# Designing a minibinder against MraZ

The target is the transcriptional regulator MraZ.

Target sequence: MFQGASSLSLDAKGRLSVPTRHRDVLVATAAGLLTITRHPHGCLMLFPRPEWEKFRERIAELPMSAQWWKRIFLGNAMDVEIDATGRVLISPELRQAAGIAKDTMLLGMGRHFELWDKASYEAQEAQAMQGAMPDVFKDFSF

Starting binder: SYADMSPEDQAGTDEFAALLARFFEENRERVNREVIGDGMSPAEFLMANLLFDPSWELFRRFMRQ

A model of the two together, with the target as the first chain:
Amino acid sequence: MFQGASSLSLDAKGRLSVPTRHRDVLVATAAGLLTITRHPHGCLMLFPRPEWEKFRERIAELPMSAQWWKRIFLGNAMDVEIDATGRVLISPELRQAAGIAKDTMLLGMGRHFELWDKASYEAQEAQAMQGAMPDVFKDFSF
Amino acid sequence: SYADMSPEDQAGTDEFAALLARFFEENRERVNREVIGDGMSPAEFLMANLLFDPSWELFRRFMRQ
Repeated sequence: MFQGASSLSLDAKGRLSVPTRHRDVLVATAAGLLTITRHPHGCLMLFPRPEWEKFRERIAELPMSAQWWKRIFLGNAMDVEIDATGRVLISPELRQAAGIAKDTMLLGMGRHFELWDKASYEAQEAQAMQGAMPDVFKDFSF
Repeated sequence: SYADMSPEDQAGTDEFAALLARFFEENRERVNREVIGDGMSPAEFLMANLLFDPSWELFRRFMRQ
């Protein structure tokens, strides 16, 4: 289970230092293997490889009418590994696609992560705090 | 973005959005008030279904009718 926000800066090569609390779990449960792809809201998603495989299977089951969604998720997917210094490379292509310059916000989202350009994240968070709560935050009844 | 899509991709995206809207309308009582008209975009709904197993299994069965 991954949770919490971390403010992180990429190094000159575009590598993200994975916070130790997450790194330990990723090594133990996924051998340090991740897959990164685009999110339709403009951030990146980072999946532990086993969680990526589940997500990919669901994408493959979508109908032909969802072809654009399949391109977004599969066409941008890049396999990466946490290196010996605890870093993972965010490719130039993925950084450009997500508008990531240097400063980022890494969010634990339960079984995966979101990685945002920090300024973009702060702008979106400020807008949400000023506006009406999205319906997705309403309680579900079973 | 939708505006940057080819006409074929726009048409497919519209068809898929219609499928999602039908799913919401037909399954509203089963999965609470999750209708597109309540502010959840088709993209947000798709992401919730792709990420959460219970929602996915219901949607998967709907697609296979």

All structures and outcomes here are computed predictions, and none has been checked by experiment.

## Along the binder's three helices

What does L46Y, in binder helix 2, do to the starting design? It gives what is expected to be a weaker binder, so the starting design remains the parent, the best design so far on which each new edit is made. L46 rests against target L62, while the tyrosine variant has no reliable predicted placement. A larger ring with a polar hydroxyl may fit this hydrophobic spot poorly.

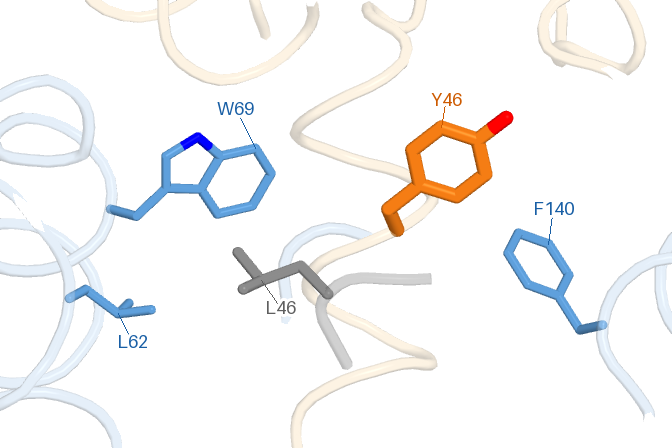
L46Y near target L62, W69 and F140, with the old side chain in gray, the new one in orange and target residues in blue. Here and below, any dashes link polar atoms that lie close in one sampled model; some don't hold up in repeat predictions, and the text doesn't count them.

How does E44R, a charge reversal in helix 2, fare? The variant is expected to be a much weaker binder and is dropped. Binder E44 lies against H41 in a target loop, and with arginine the binding arrangement becomes uncertain. An acid can accept a hydrogen bond from histidine, so it is plausibly a better neighbor than a long, positive side chain.

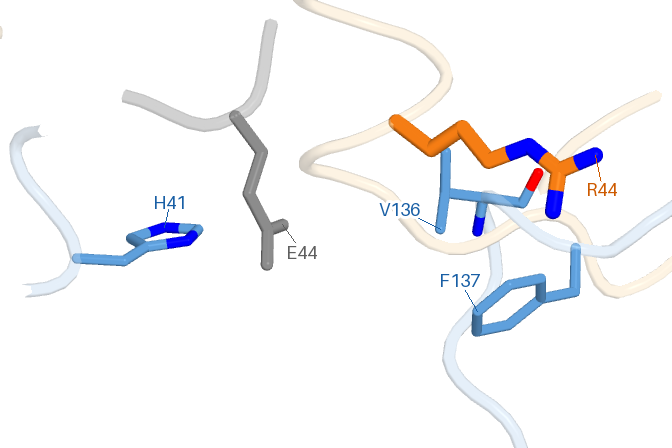
E44R laid onto the parent's pose, with target H41, V136 and F137.

What about R60D, the opposite reversal, in helix 3? A much weaker binder is expected here too. Binder R60 leans on target E61 and forms a salt bridge with it, whereas the variant cannot be placed with confidence. Aspartate would remove that pairing and bring like charges together, which probably explains the loss.

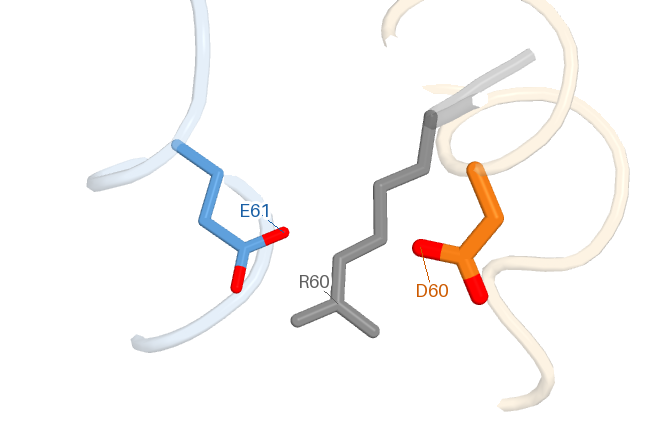
R60D superimposed on the parent's pose, beside target E61.

What follows from F16N in helix 1? This design is expected to be a far weaker binder. The binder's F16 ring sits among target P63, S65, A66 and W69, where a loop meets a helix. No dependable complex emerges with asparagine, which is likely too small and polar to replace the ring against proline and tryptophan.

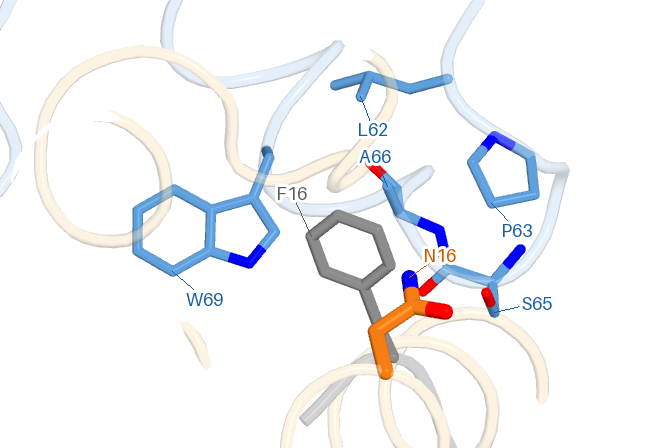
F16N laid onto the parent's pose, among target L62, P63, S65, A66 and W69.

Does L51F in helix 2 change the prediction? It is expected to be about as strong a binder as the parent, and is not kept. L51 touches target F47, F55 and H112. With phenylalanine the binder shifts, and the ring meets target F55, R58, I59, L62 and F73 while its backbone hydrogen bonds to R58. Meanwhile binder L50 loses its own backbone bond to R58, and binder M47 leaves target M45. The gains and losses appear to cancel.

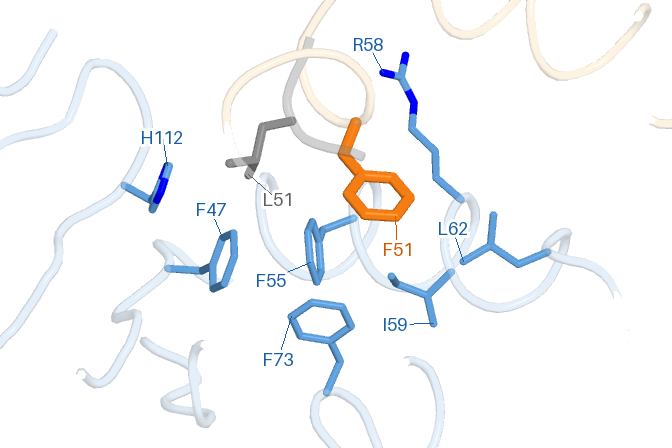
L51F with target F47, F55, R58, I59, L62, F73 and H112.

What happens with G12L in helix 1? The expected result is a much weaker binder. G12 only grazes target S65, and the leucine variant finds no clear placement. Glycine may let the helix approach this target loop more closely than a bulky side chain would allow.

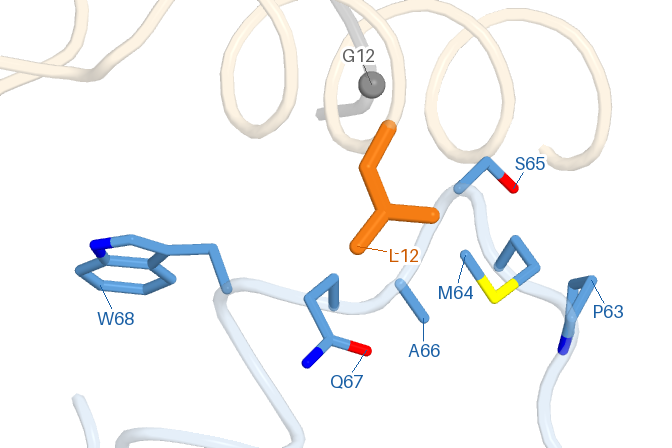
G12L overlaid on the parent's pose, beside target residues P63 through W68.

How does M63Y, near the end of helix 3, compare? It is expected to be a weaker binder, leaving the parent unchanged. Binder M63 contacts target L62 and P63, but with tyrosine the pose is uncertain. Flexible methionine may follow this nonpolar loop surface more easily than a rigid ring does.

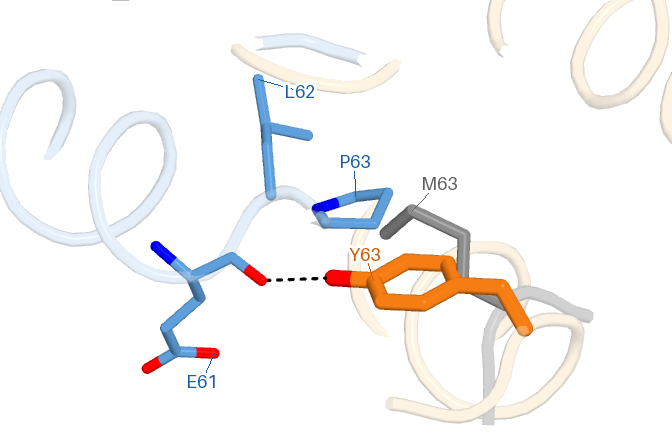
M63Y beside target E61, L62 and P63.

## The start of helix 3 and the binder's loops

What comes of S55V, early in helix 3? The variant is expected to be a much stronger binder, and it becomes the parent. Neither serine nor valine keeps a steady contact with the target. The pose shifts, bringing binder L51 against target K54 and taking binder M63 away from target P63. Valine may change how the binder's own helices settle together, but the contacts alone do not explain so large a gain.

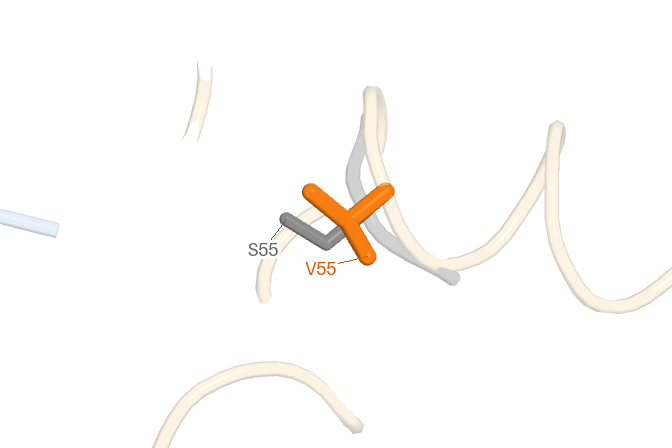
S55V, with no target residue near enough to draw.

Does S41T, in the loop before helix 2, make a difference? Expected binding is essentially unchanged, and S41 stays. Serine has no lasting target contact, while threonine brushes target D139. Elsewhere, binder S1 gains a backbone hydrogen bond with target F142, and binder Y2 and M5 reach target F140. Binder L51 and W56 lose target K54 and L62, respectively, so the new contacts come as part of a trade.

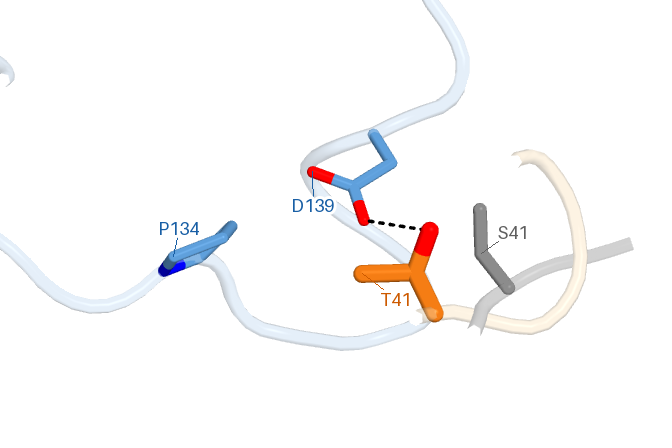
S41T near target P134 and D139, with the parent laid onto the new pose.

What is the effect of M5W in the binder's opening loop? It is expected to make a far weaker binder and is discarded. Both side chains touch target W68, but with tryptophan the binder moves, separating its M47 from target H39 and its L51 from target K54. Making room for the larger ring may disturb the seating of helix 2.

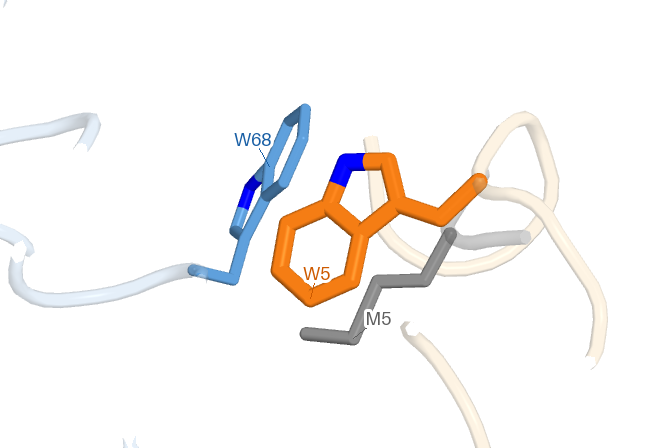
M5W next to target W68.

## Around the target helix that carries R58

Where does W56E, in helix 3, lead? It leads to what is expected to be a much weaker binder. Binder W56 covers target R58, E61 and L62, and the variant has no trustworthy pose. Glutamate could in principle pair with R58, but it gives up a broad aromatic surface and may be repelled by E61.

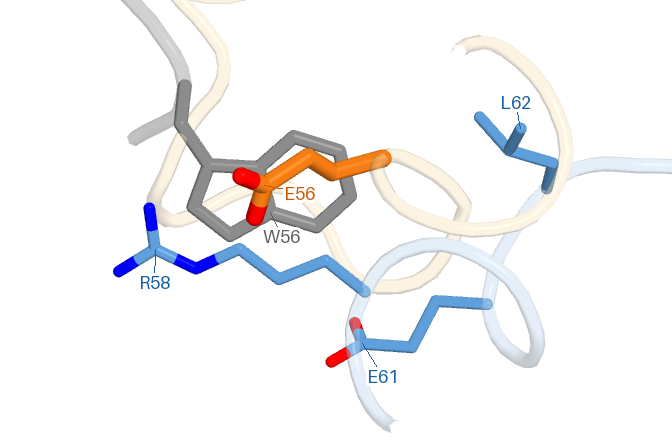
W56E laid onto the parent's pose, with target R58, E61 and L62.

How does the design respond to L50D in helix 2? A far weaker binder is expected, so L50 remains. This leucine nestles against target F55, R58 and I59, and its backbone hydrogen bonds to R58. With aspartate the complex is no longer reliably predicted. Burying a charge beside F55 and I59 probably costs more than the nearby arginine can repay.

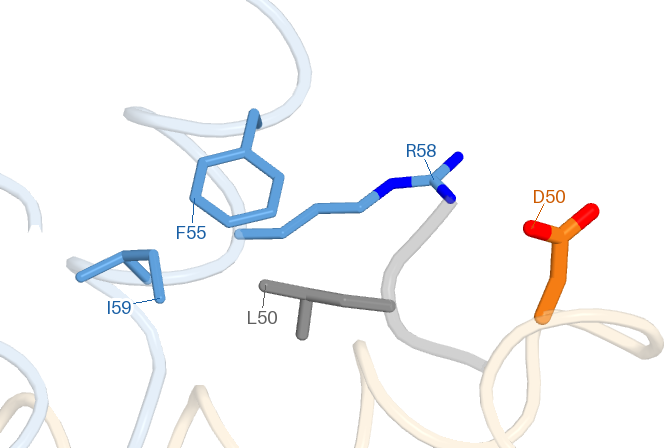
L50D superimposed on the parent's pose, with target F55, R58 and I59.

What does P54E do at the start of helix 3? The variant is expected to be a stronger binder, and P54E joins S55V in the parent. Position 54 has no consistent target contact before or after. Elsewhere, binder L46 and L50 gain contact with target F73, and binder L51 exchanges target K54 for H112. Replacing the rigid proline may help helix 2 settle, and the added negative charge may suit the basic target residues in this region.

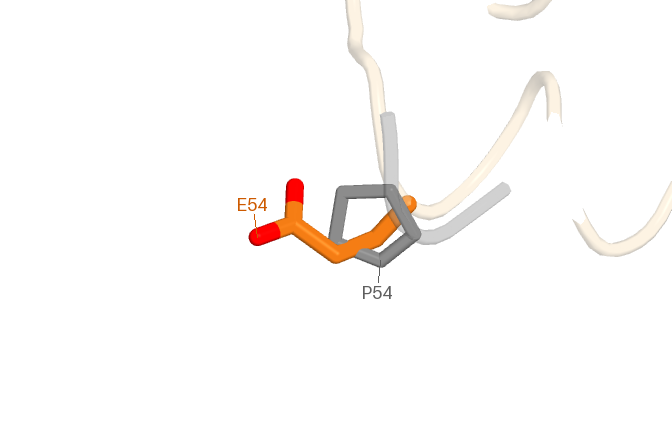
P54E, with no target residue within drawing range.

## Binder helices 1 and 2

How does F16K in helix 1 turn out? It is expected to be a much weaker binder than the parent. Binder F16 now touches target L62 as well as P63, S65, A66 and W69, and the lysine variant cannot be positioned reliably. Together with the F16N round, this suggests that the site needs a large nonpolar surface, which neither a short amide nor a long charged chain supplies.

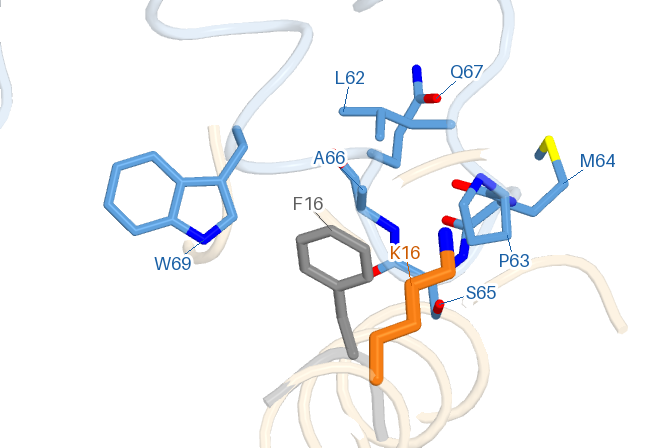
F16K overlaid on the parent's pose, near target residues including L62, P63, S65, A66 and W69.

What about A43P, at the start of helix 2? An equally strong binder, roughly, is expected, and A43 is retained. Both residues contact target P40 and W69, and binder R64 gains a salt bridge with target E61 without evident benefit. Proline is probably tolerated because the first turn of a helix does not need its missing backbone hydrogen.

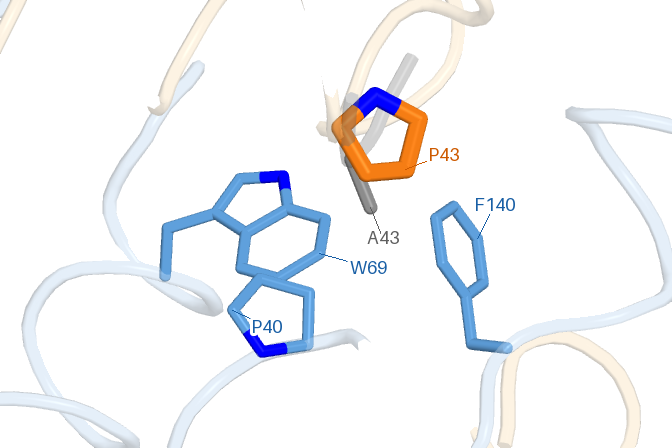
A43P with target P40, W69 and F140.

What results from R30E, a charge reversal in helix 1? This design is expected to be a stronger binder and becomes the parent. Neither side chain holds a contact with the target, and no contact changes elsewhere to explain the gain. A better charge balance within the binder, or longer-range attraction to the target, is possible.

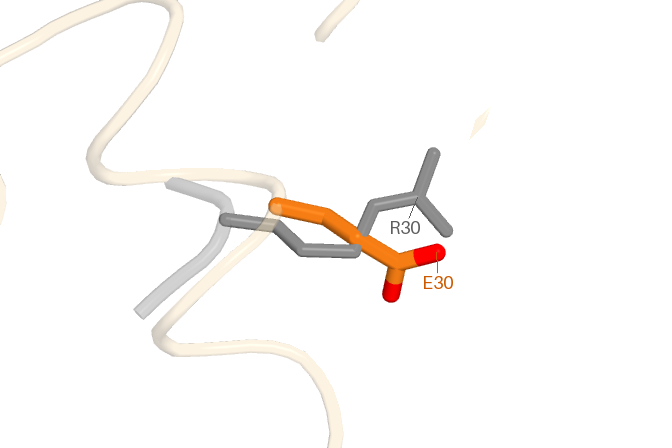
R30E, with no target residue close enough to show.

How does N49H in helix 2 fare? The expectation is a much weaker binder, so the edit is left out. N49 makes only glancing contact with target R58, and histidine has no steady target partner. Binder A43 also loses target W69, and binder E44 loses its hydrogen bond to target H41. The ring may unsettle helix 2, with effects beyond its own position.

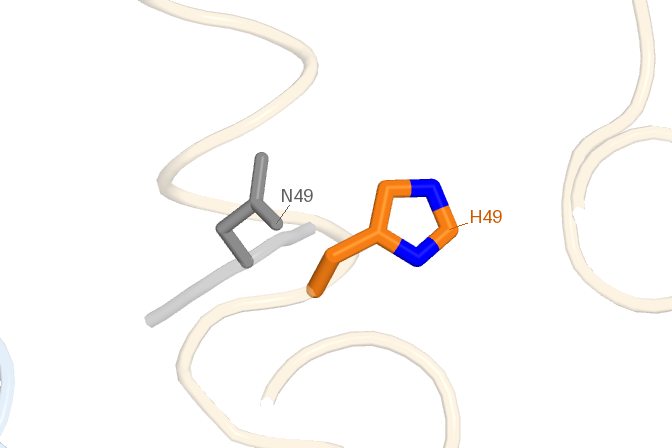
N49H, with no target residue near enough to appear.

## The resulting interface

The best design carries R30E/P54E/S55V. It is expected to be a much stronger binder than the starting design, and its interface is predicted with confidence.

Final binder: SYADMSPEDQAGTDEFAALLARFFEENREEVNREVIGDGMSPAEFLMANLLFDEVWELFRRFMRQ

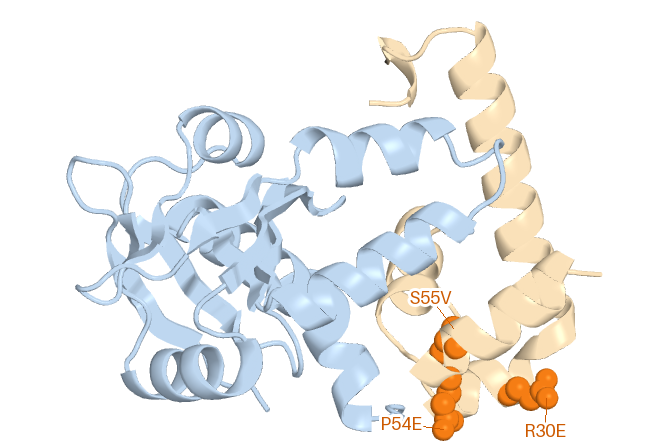
The final complex, with the target in pale blue, the binder in pale orange and the side chains of R30E/P54E/S55V as orange spheres.

The predictions favor a hydrophobic center on binder helix 2. Its L46, M47, L50 and L51 cover a target surface that includes M45, F47, F55, I59, W69 and F73. Aliphatic side chains suit it, although position 51 also accepts phenylalanine. Beside this center, they favor aromatic rings at binder 16, against target L62 through W69, and at binder 56, over target R58, E61 and L62.

Around the edge, the modelled interface uses complementary polar pairs: binder R60 with target E61, binder E44 with target H41, binder D9 with target R71, and binder D53 with target K54, R58 and R111. Only the first two are tested by edits. Away from direct contact, the predictions favor valine at binder 55 and glutamate at 30 and 54, so such positions deserve attention too.

On the binder, the predictions argue against reversing the charge at 44 or 60, putting polar or charged residues at 16, 50 or 56, and adding bulk at 5, 12, 46, 49 or 63.